Q: The target is the prefoldin alpha subunit from Chytridiomycetes: MALTPEVAQKVLTEIQNKIVETSRQLSIVRAQLSTRDREKRVCELTVKELASLDSNTGSYRAVGKMFIQEPLPGLIKELETRKQESEREAKNFERAAGKLERDLNDAQNTWKEIMHRAKPAA

The starting binder is this nanobody, numbered sequentially along its chain: QVKLEESGGGLVQAGGSLRLSCAASGSISDILYVGWFRQAPGKEREFVADIMWSGSSTYYADSVKGRFTIYRDNYKNTVYLQMNSLKPEDTAVYYCNALLLSSGKHYWGQGTQVTVSS

In silico complex, binder last:
Amino acid sequence: MALTPEVAQKVLTEIQNKIVETSRQLSIVRAQLSTRDREKRVCELTVKELASLDSNTGSYRAVGKMFIQEPLPGLIKELETRKQESEREAKNFERAAGKLERDLNDAQNTWKEIMHRAKPAA
Amino acid sequence: QVKLEESGGGLVQAGGSLRLSCAASGSISDILYVGWFRQAPGKEREFVADIMWSGSSTYYADSVKGRFTIYRDNYKNTVYLQMNSLKPEDTAVYYCNALLLSSGKHYWGQGTQVTVSS
Repeated sequence: MALTPEVAQKVLTEIQNKIVETSRQLSIVRAQLSTRDREKRVCELTVKELASLDSNTGSYRAVGKMFIQEPLPGLIKELETRKQESEREAKNFERAAGKLERDLNDAQNTWKEIMHRAKPAA
Repeated sequence: QVKLEESGGGLVQAGGSLRLSCAASGSISDILYVGWFRQAPGKEREFVADIMWSGSSTYYADSVKGRFTIYRDNYKNTVYLQMNSLKPEDTAVYYCNALLLSSGKHYWGQGTQVTVSS
């Protein structure tokens, strides 16, 4: 595989830009995953605390300028739903992170290989 | 938000081919990947294939490896699913989906019907 110096430089620059962008996306995805894991844990702990209460214990929610009583089983159901959503989203981001890690590794290996093969004429 | 529009479904005989298209619009710079799921009558929606939006990495369900090819046209913001050697078992509604950097939810198209007659 013989490349002119100009073509080799352009290809290396493109690969480097891809490495930078893939790394940026991976950082964002990992942060999103961490947030979803924390949200899941908060929901879990909140449900456990609420589950220790008498089922007849009322809870209140602000609606505009008013407060309404919401039955505790309904609040627990909402928290369980949010927990499940956080779990699904975390799985999606975890899978995405795996794909980005593979792309990053492939791009880095390609960059290294081209650098080895794009030797100047001695 | 991203909008996904599928096309290319239809009726084909076993052994035939179809190419599905998924055109993406809206927040396309935020897309991590685009892919395809399918749902046959009375069955759960199942993964078929996906492709990273910014790269070339592709992933396939075992049931379609070697027969289906997913690829992207960056100029049209369109992902294609080339389906070859179709079997009656491939009959389903095919849904395009995307995952965005900003959201952990899959965004779905409306689906396109693929029917493979024996």

All structures and outcomes here are computed rather than measured, with each change judged from a predicted interface.

What happens in the first trial, which takes the binder's Ser103 to Thr and Lys105 to Arg in CDR3?

A: The pair is predicted to boost binding and becomes the template, the design on which further substitutions are made. Ser103 only grazes the target's Phe93, whereas Thr103 forms a backbone hydrogen bond to its Arg36. Arg105 keeps lysine's salt bridge to the target's Glu89 and also rests against that residue, as suits its broad, flat charged group. Elsewhere, the binder's Tyr33 gains contacts with the target's Arg95 and Ala96. Neither substitution can be credited alone.

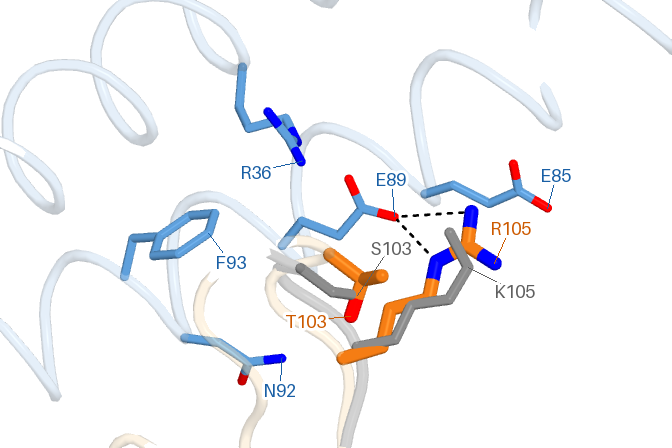
Ser103 to Thr and Lys105 to Arg near the target's Arg36, Glu89 and Phe93, with old side chains gray, new ones orange and target residues blue. The close-ups each come from a single predicted structure, whose polar contacts are dashed; the description keeps to bonds found in a majority of the models.

Q: What about His106 to Gln, also in CDR3?

A: Computed binding goes down sharply. Glutamine hydrogen bonds to and lies against the target's Asn92, which histidine hardly reaches. However, the binder's Leu32 loses its packing on the target's Val29, and Tyr33 comes away from Ala96 and Lys99. The local gain seems to cost more valuable contacts in CDR1.

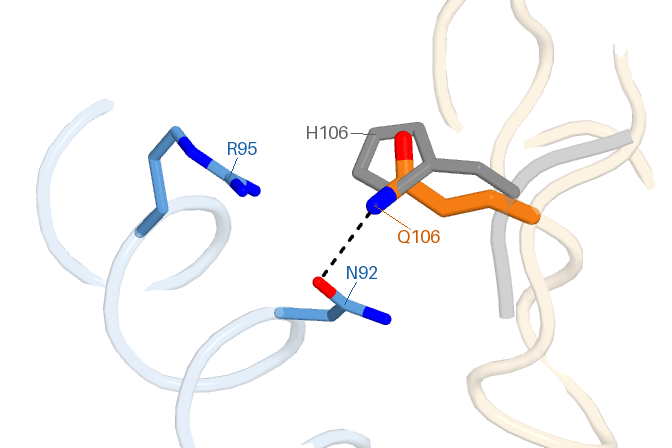
His106 to Gln, with the target's Asn92 and Arg95.

Q: And Leu32 to Met in CDR1, with Arg105 to Phe?

A: This is predicted to be strongly deleterious, and no reliable bound arrangement emerges. In the template, Leu32 sits against the target's hydrophobic Val29 and Phe93. Methionine is more flexible, and phenylalanine cannot replace Arg105's salt bridge to Glu89. Either could be responsible.

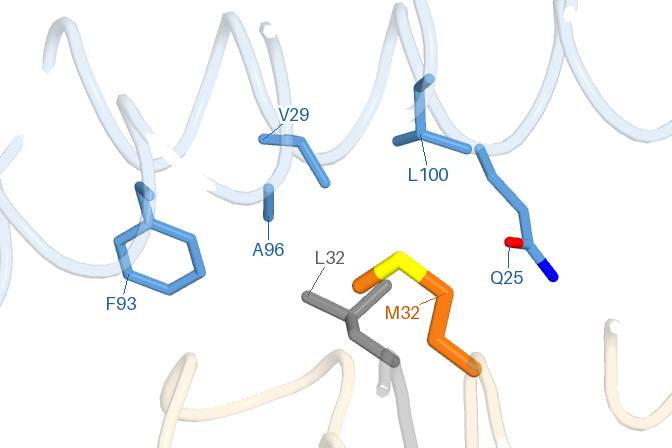
Leu32 to Met beside the target's Val29 and Phe93.

Q: How does Tyr33 to Arg in CDR1 fare alongside Leu101 to Tyr in CDR3?

A: Together they are predicted to diminish binding greatly, leaving the nanobody's placement uncertain. Tyr33 hydrogen bonds to the target's Arg95 and lies on Ala96 and Lys99, so arginine would bring positive charge to an already positive area. Leu101 nestles against the target's Ile28 and Val29, where tyrosine may be too large. This trial cannot separate the effects.

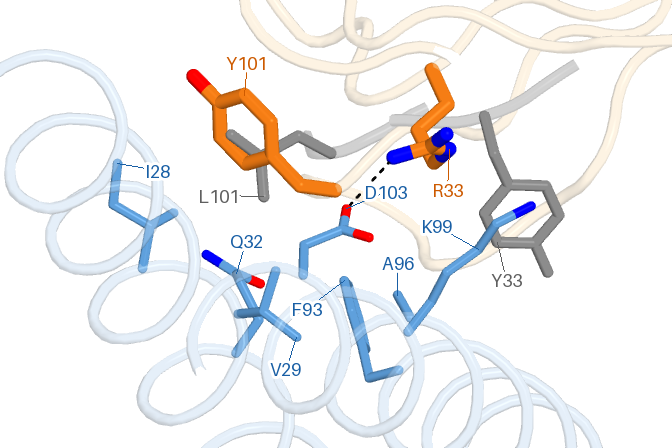
Tyr33 to Arg and Leu101 to Tyr, with the target's Ile28, Val29, Ala96 and Lys99.

Q: What does Met52 to Asn do in CDR2?

A: Computed binding goes up, and Asn52 joins Thr103 and Arg105 in the template. Methionine's packing on the target's Lys99 and Leu100 gives way to a hydrogen bond with Gln25. The binder's Ser54 now bonds to the target's Glu21, and its Tyr59 to Asp103 and the backbone of Lys99. Some contacts go, including Leu32 with Val29 and Tyr33 with Arg95. A shorter, polar side chain appears to let CDR2 settle into a better hydrogen bond network.

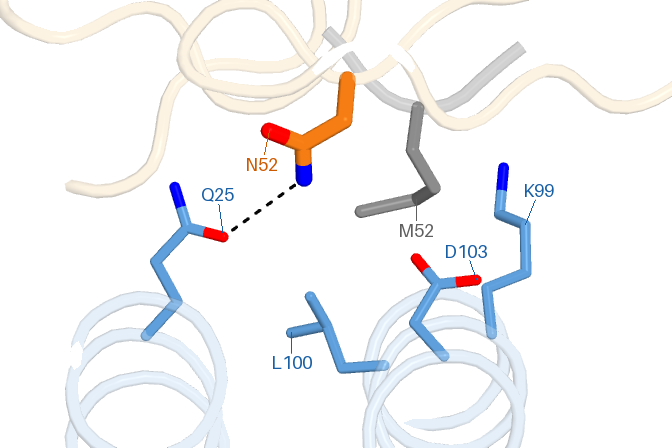
Met52 to Asn among the target's Gln25, Lys99, Leu100 and Asp103.

Q: What comes of Ser57 to Thr in CDR2 with Gly104 to His in CDR3?

A: The combination is predicted to be highly deleterious, with no dependable complex to inspect. Ser57 hydrogen bonds to the target's Asp103, and Gly104 uses its backbone to bond to Asn92. Threonine keeps a hydroxyl, while histidine adds bulk and restricts the backbone. That makes the glycine's replacement a plausible cause, though an unproven one.

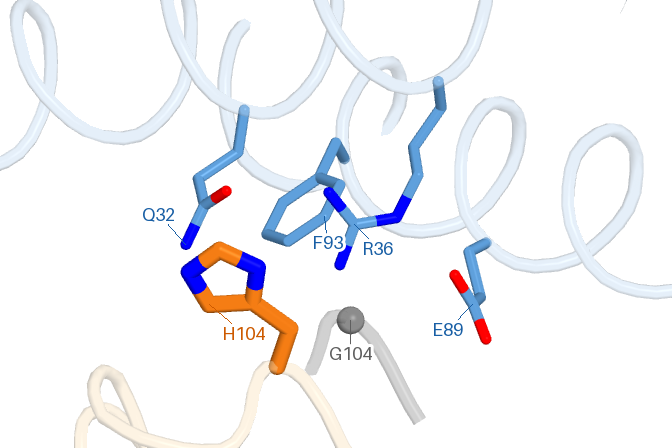
Gly104 to His, overlaid on the template's pose, near the target's Gln32, Arg36, Glu89 and Phe93.

Q: Suppose Tyr33 goes to Leu and Thr103 back to Ser?

A: Computed binding goes down steeply, and the position of the binder becomes unclear. Leucine lacks the flat ring that Tyr33 lays on the target's Ala96 and Lys99. Serine could in principle keep Thr103's backbone bond to Arg36, but may shape the loop differently. Their shares of the loss are unresolved here.

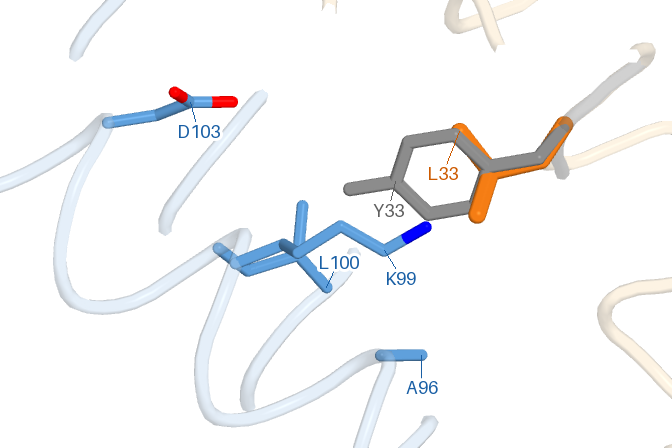
Tyr33 to Leu, superimposed on the template's pose, with the target's Ala96 and Lys99.

Q: And Tyr33 to Phe alone?

A: That is predicted to be neutral, so the template keeps tyrosine. Phenylalanine preserves the packing on the target's Ala96 and Lys99 and also reaches Leu100. The binder's Tyr59 loses its bond to the Lys99 backbone but gains packing against Asp103. The hydroxyl at position 33 therefore looks dispensable.

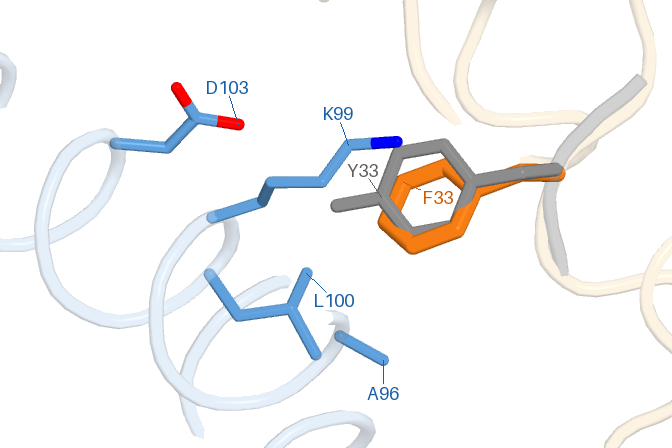
Tyr33 to Phe beside the target's Ala96, Lys99 and Leu100.

Q: What about Tyr33 to Arg with Thr103 to Asp?

A: A large drop in binding is predicted, and the modelled complex is too uncertain to show new contacts. Aspartate might seem a good partner for the target's Arg36, but Thr103 makes that contact through a backbone bond, which needs no charge. Arginine again removes the ring from Ala96 and Lys99, so aspartate's own effect is unknown.

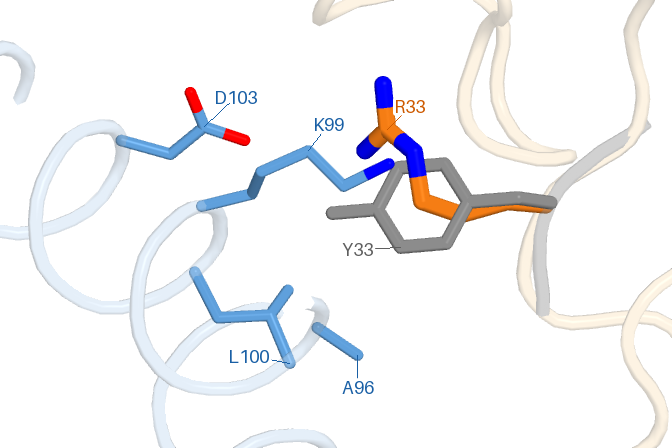
Tyr33 to Arg, placed on the template's pose, near the target's Ala96, Lys99 and Asp103.

Q: How do Leu99 to Ile and Arg105 to Met do in CDR3?

A: They are predicted to diminish binding severely, and yield no trustworthy docking. In the current template, Arg105 forms salt bridges with the target's Glu85 and Glu89, which uncharged methionine cannot do. The binder's Leu99 leans on the target's Asn92, and isoleucine, branching nearer the backbone, may fit there less well. Both could contribute.

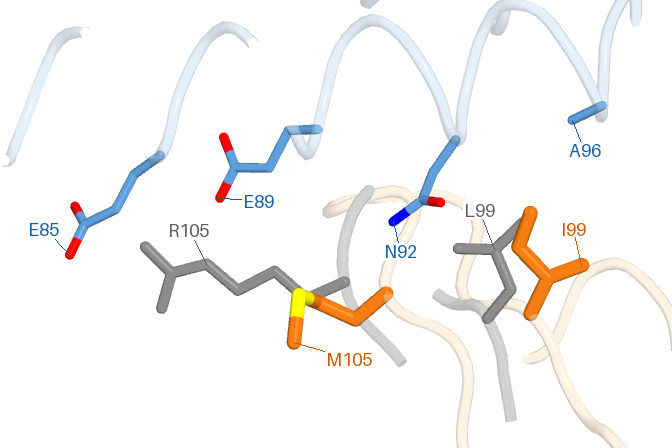
Leu99 to Ile and Arg105 to Met, with the target's Glu85, Glu89 and Asn92.

Q: What happens with Tyr33 to Trp and Leu101 to His?

A: Computed binding goes down a long way. Tryptophan still touches the target's Lys99 but loses Ala96. Histidine retains Leu101's backbone bond to the target's Gln32 but gives up the packing on Ile28. Each forfeits a hydrophobic contact, perhaps through excess bulk at 33 and polarity at 101, though neither is isolated.

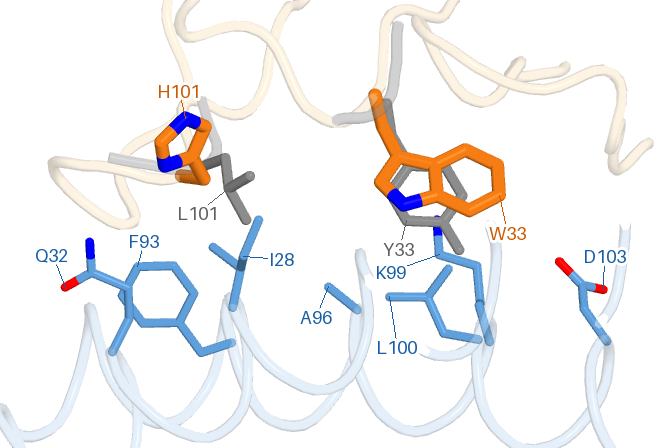
Tyr33 to Trp and Leu101 to His, with the target's Ile28, Gln32, Ala96 and Lys99.

Q: And Tyr33 to Arg by itself?

A: Alone, it is predicted to be strongly deleterious, again without a credible bound structure. A flexible, positive side chain is probably a poor substitute for a ring lying on the target's Ala96 and positively charged Lys99. This substitution could account for both earlier losses involving it, which leaves Leu101 to Tyr and Thr103 to Asp unjudged.

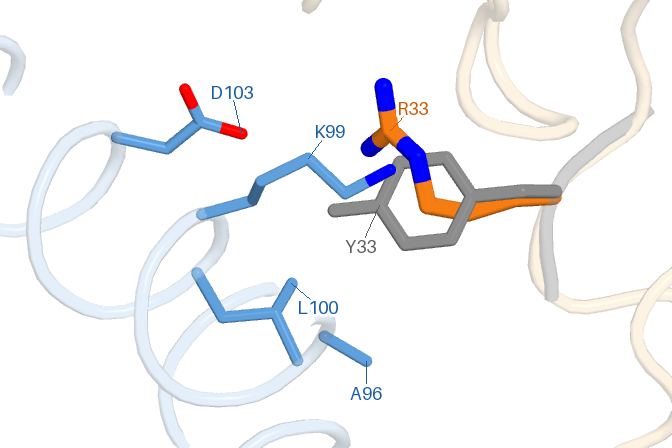
Tyr33 to Arg on its own, overlaid on the template's pose, with the target's Ala96 and Lys99.

Q: What follows from Tyr59 to Gly in CDR2 and Gly104 to Asp?

A: The pair is predicted to diminish binding markedly, and the prediction settles on no clear interface. Tyr59 lies against the target's Lys99 and Arg102 and hydrogen bonds to Asp103 and the Lys99 backbone. Glycine removes that whole side chain. Aspartate at 104 may also disturb the backbone bond to the target's Asn92, so the loss cannot be assigned to Tyr59 alone.

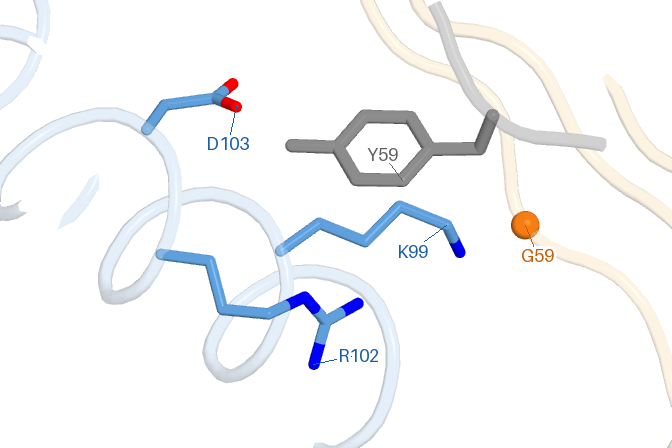
Tyr59 to Gly beside the target's Lys99, Arg102 and Asp103.

Q: What does Tyr33 to Leu do without a partner?

A: Computed binding goes down heavily. Leucine keeps contact with the target's Lys99 but not Ala96. The binder's Leu32 gains packing on Val29 and Phe93, and its Asp50 a salt bridge to Arg95. Yet the hydrogen bonds from Asn52 to Gln25, Ser54 to Glu21 and Tyr59 to the Lys99 backbone disappear. The ring may help hold CDR2 in position, and the earlier loss alongside Thr103 to Ser need not involve the serine.

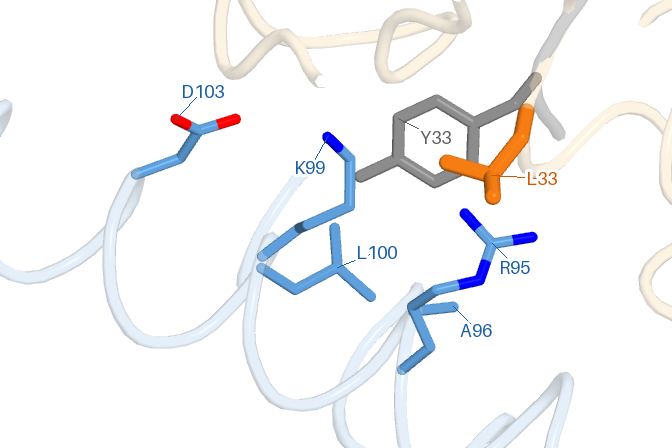
Tyr33 to Leu among the target's Arg95, Ala96 and Lys99.

Q: And Tyr33 to His?

A: Histidine is predicted to be very deleterious, with no convincing placement on the target. Although aromatic, it is smaller and more polar than tyrosine and probably covers Ala96 and Lys99 less well. Taken with the other variants, this suggests that the site favors a six-membered aromatic ring.

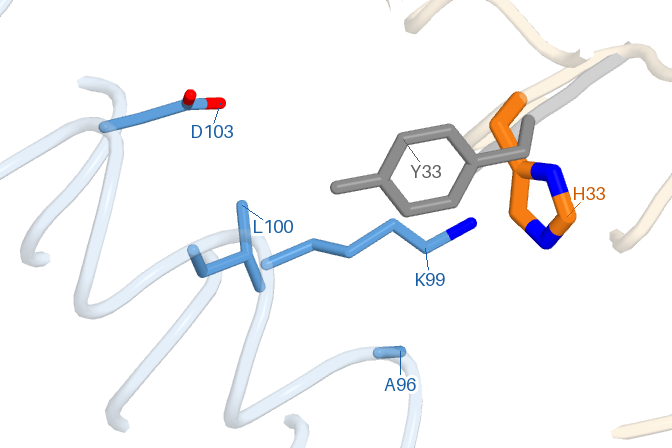
Tyr33 to His, superimposed on the template's pose, near the target's Ala96, Lys99 and Leu100.

Q: What about Ser102 to Gln in CDR3?

A: Computed binding is essentially unchanged, and serine stays in the template. Glutamine keeps the backbone hydrogen bond to the target's Arg36 and adds one to Gln32. Since these involve the backbone, the side chain may matter little here.

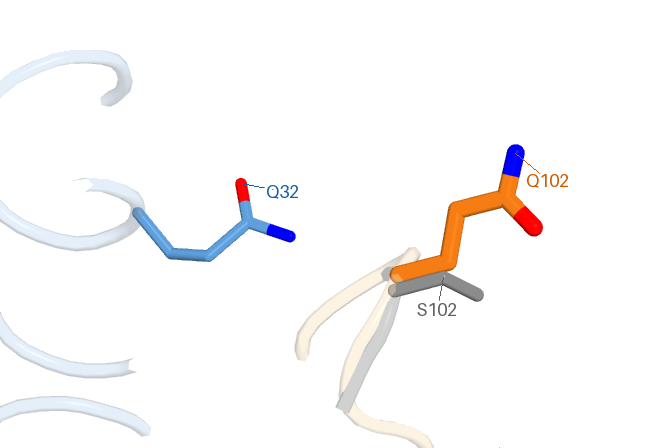
Ser102 to Gln beside the target's Gln32.

Q: How does Leu99 to Thr fare?

A: It is predicted to diminish binding substantially. The binder's Leu99 rests on the target's Asn92, whereas the shorter threonine makes no lasting contact. Thr103 also loses its backbone bond to Arg36, suggesting that leucine helps support CDR3. Isoleucine likewise branches near the backbone, although its paired trial cannot confirm a shared cause.

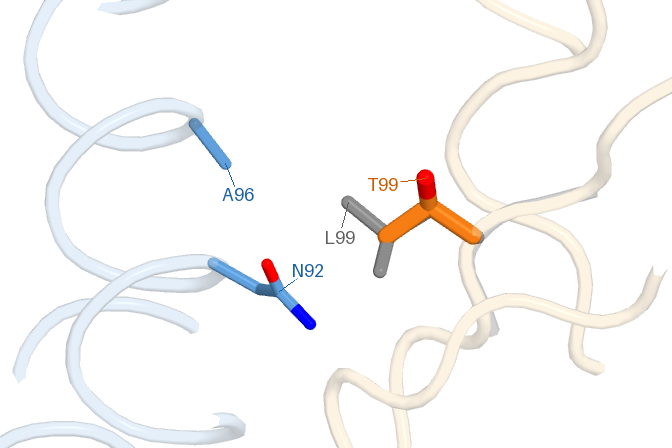
Leu99 to Thr, with the target's Asn92 and Ala96.

Q: Which design comes out best overall?

A: The template carrying Met52 to Asn, Ser103 to Thr and Lys105 to Arg. Its interface is confidently modelled, and its predicted binding is far better than that of the starting nanobody.

Its sequence is: QVKLEESGGGLVQAGGSLRLSCAASGSISDILYVGWFRQAPGKEREFVADINWSGSSTYYADSVKGRFTIYRDNYKNTVYLQMNSLKPEDTAVYYCNALLLSTGRHYWGQGTQVTVSS

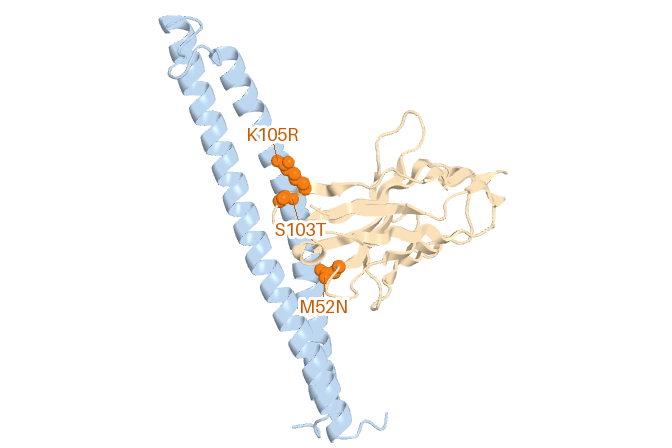
The whole final complex, with the target pale blue, the binder pale orange and side chains that differ from the start as orange spheres.

Q: What does this target want from a binder?

A: The predictions favor a mix of packing and polar contacts across its helices. At binder position 33, they favor tyrosine or phenylalanine over the target's Ala96 and Lys99. In CDR2, they favor a small polar Asn52 facing Gln25, supported by the binder's Ser54 at Glu21 and Gln25, Asp50 at Lys99, Ser57 at Asp103, and Tyr59 across Lys99, Arg102 and Asp103.

In CDR3, the favored design sets Leu99 against the target's Asn92, Leu101 against Ile28, and a positive Arg105 by Glu85 and Glu89. Binder positions 101 to 104 add backbone bonds to the target's Gln32, Arg36 and Asn92, with serine or glutamine acceptable at 102. The case for Leu32, Ser57, Tyr59, Leu101, Thr103, Gly104 and Arg105 rests on contacts and paired substitutions, so it is less certain.

The clearest things to avoid are arginine, leucine or histidine at 33, threonine at 99 and glutamine at 106. A new hydrogen bond or salt bridge is not enough to raise predicted binding when the ring's packing or the surrounding network is lost.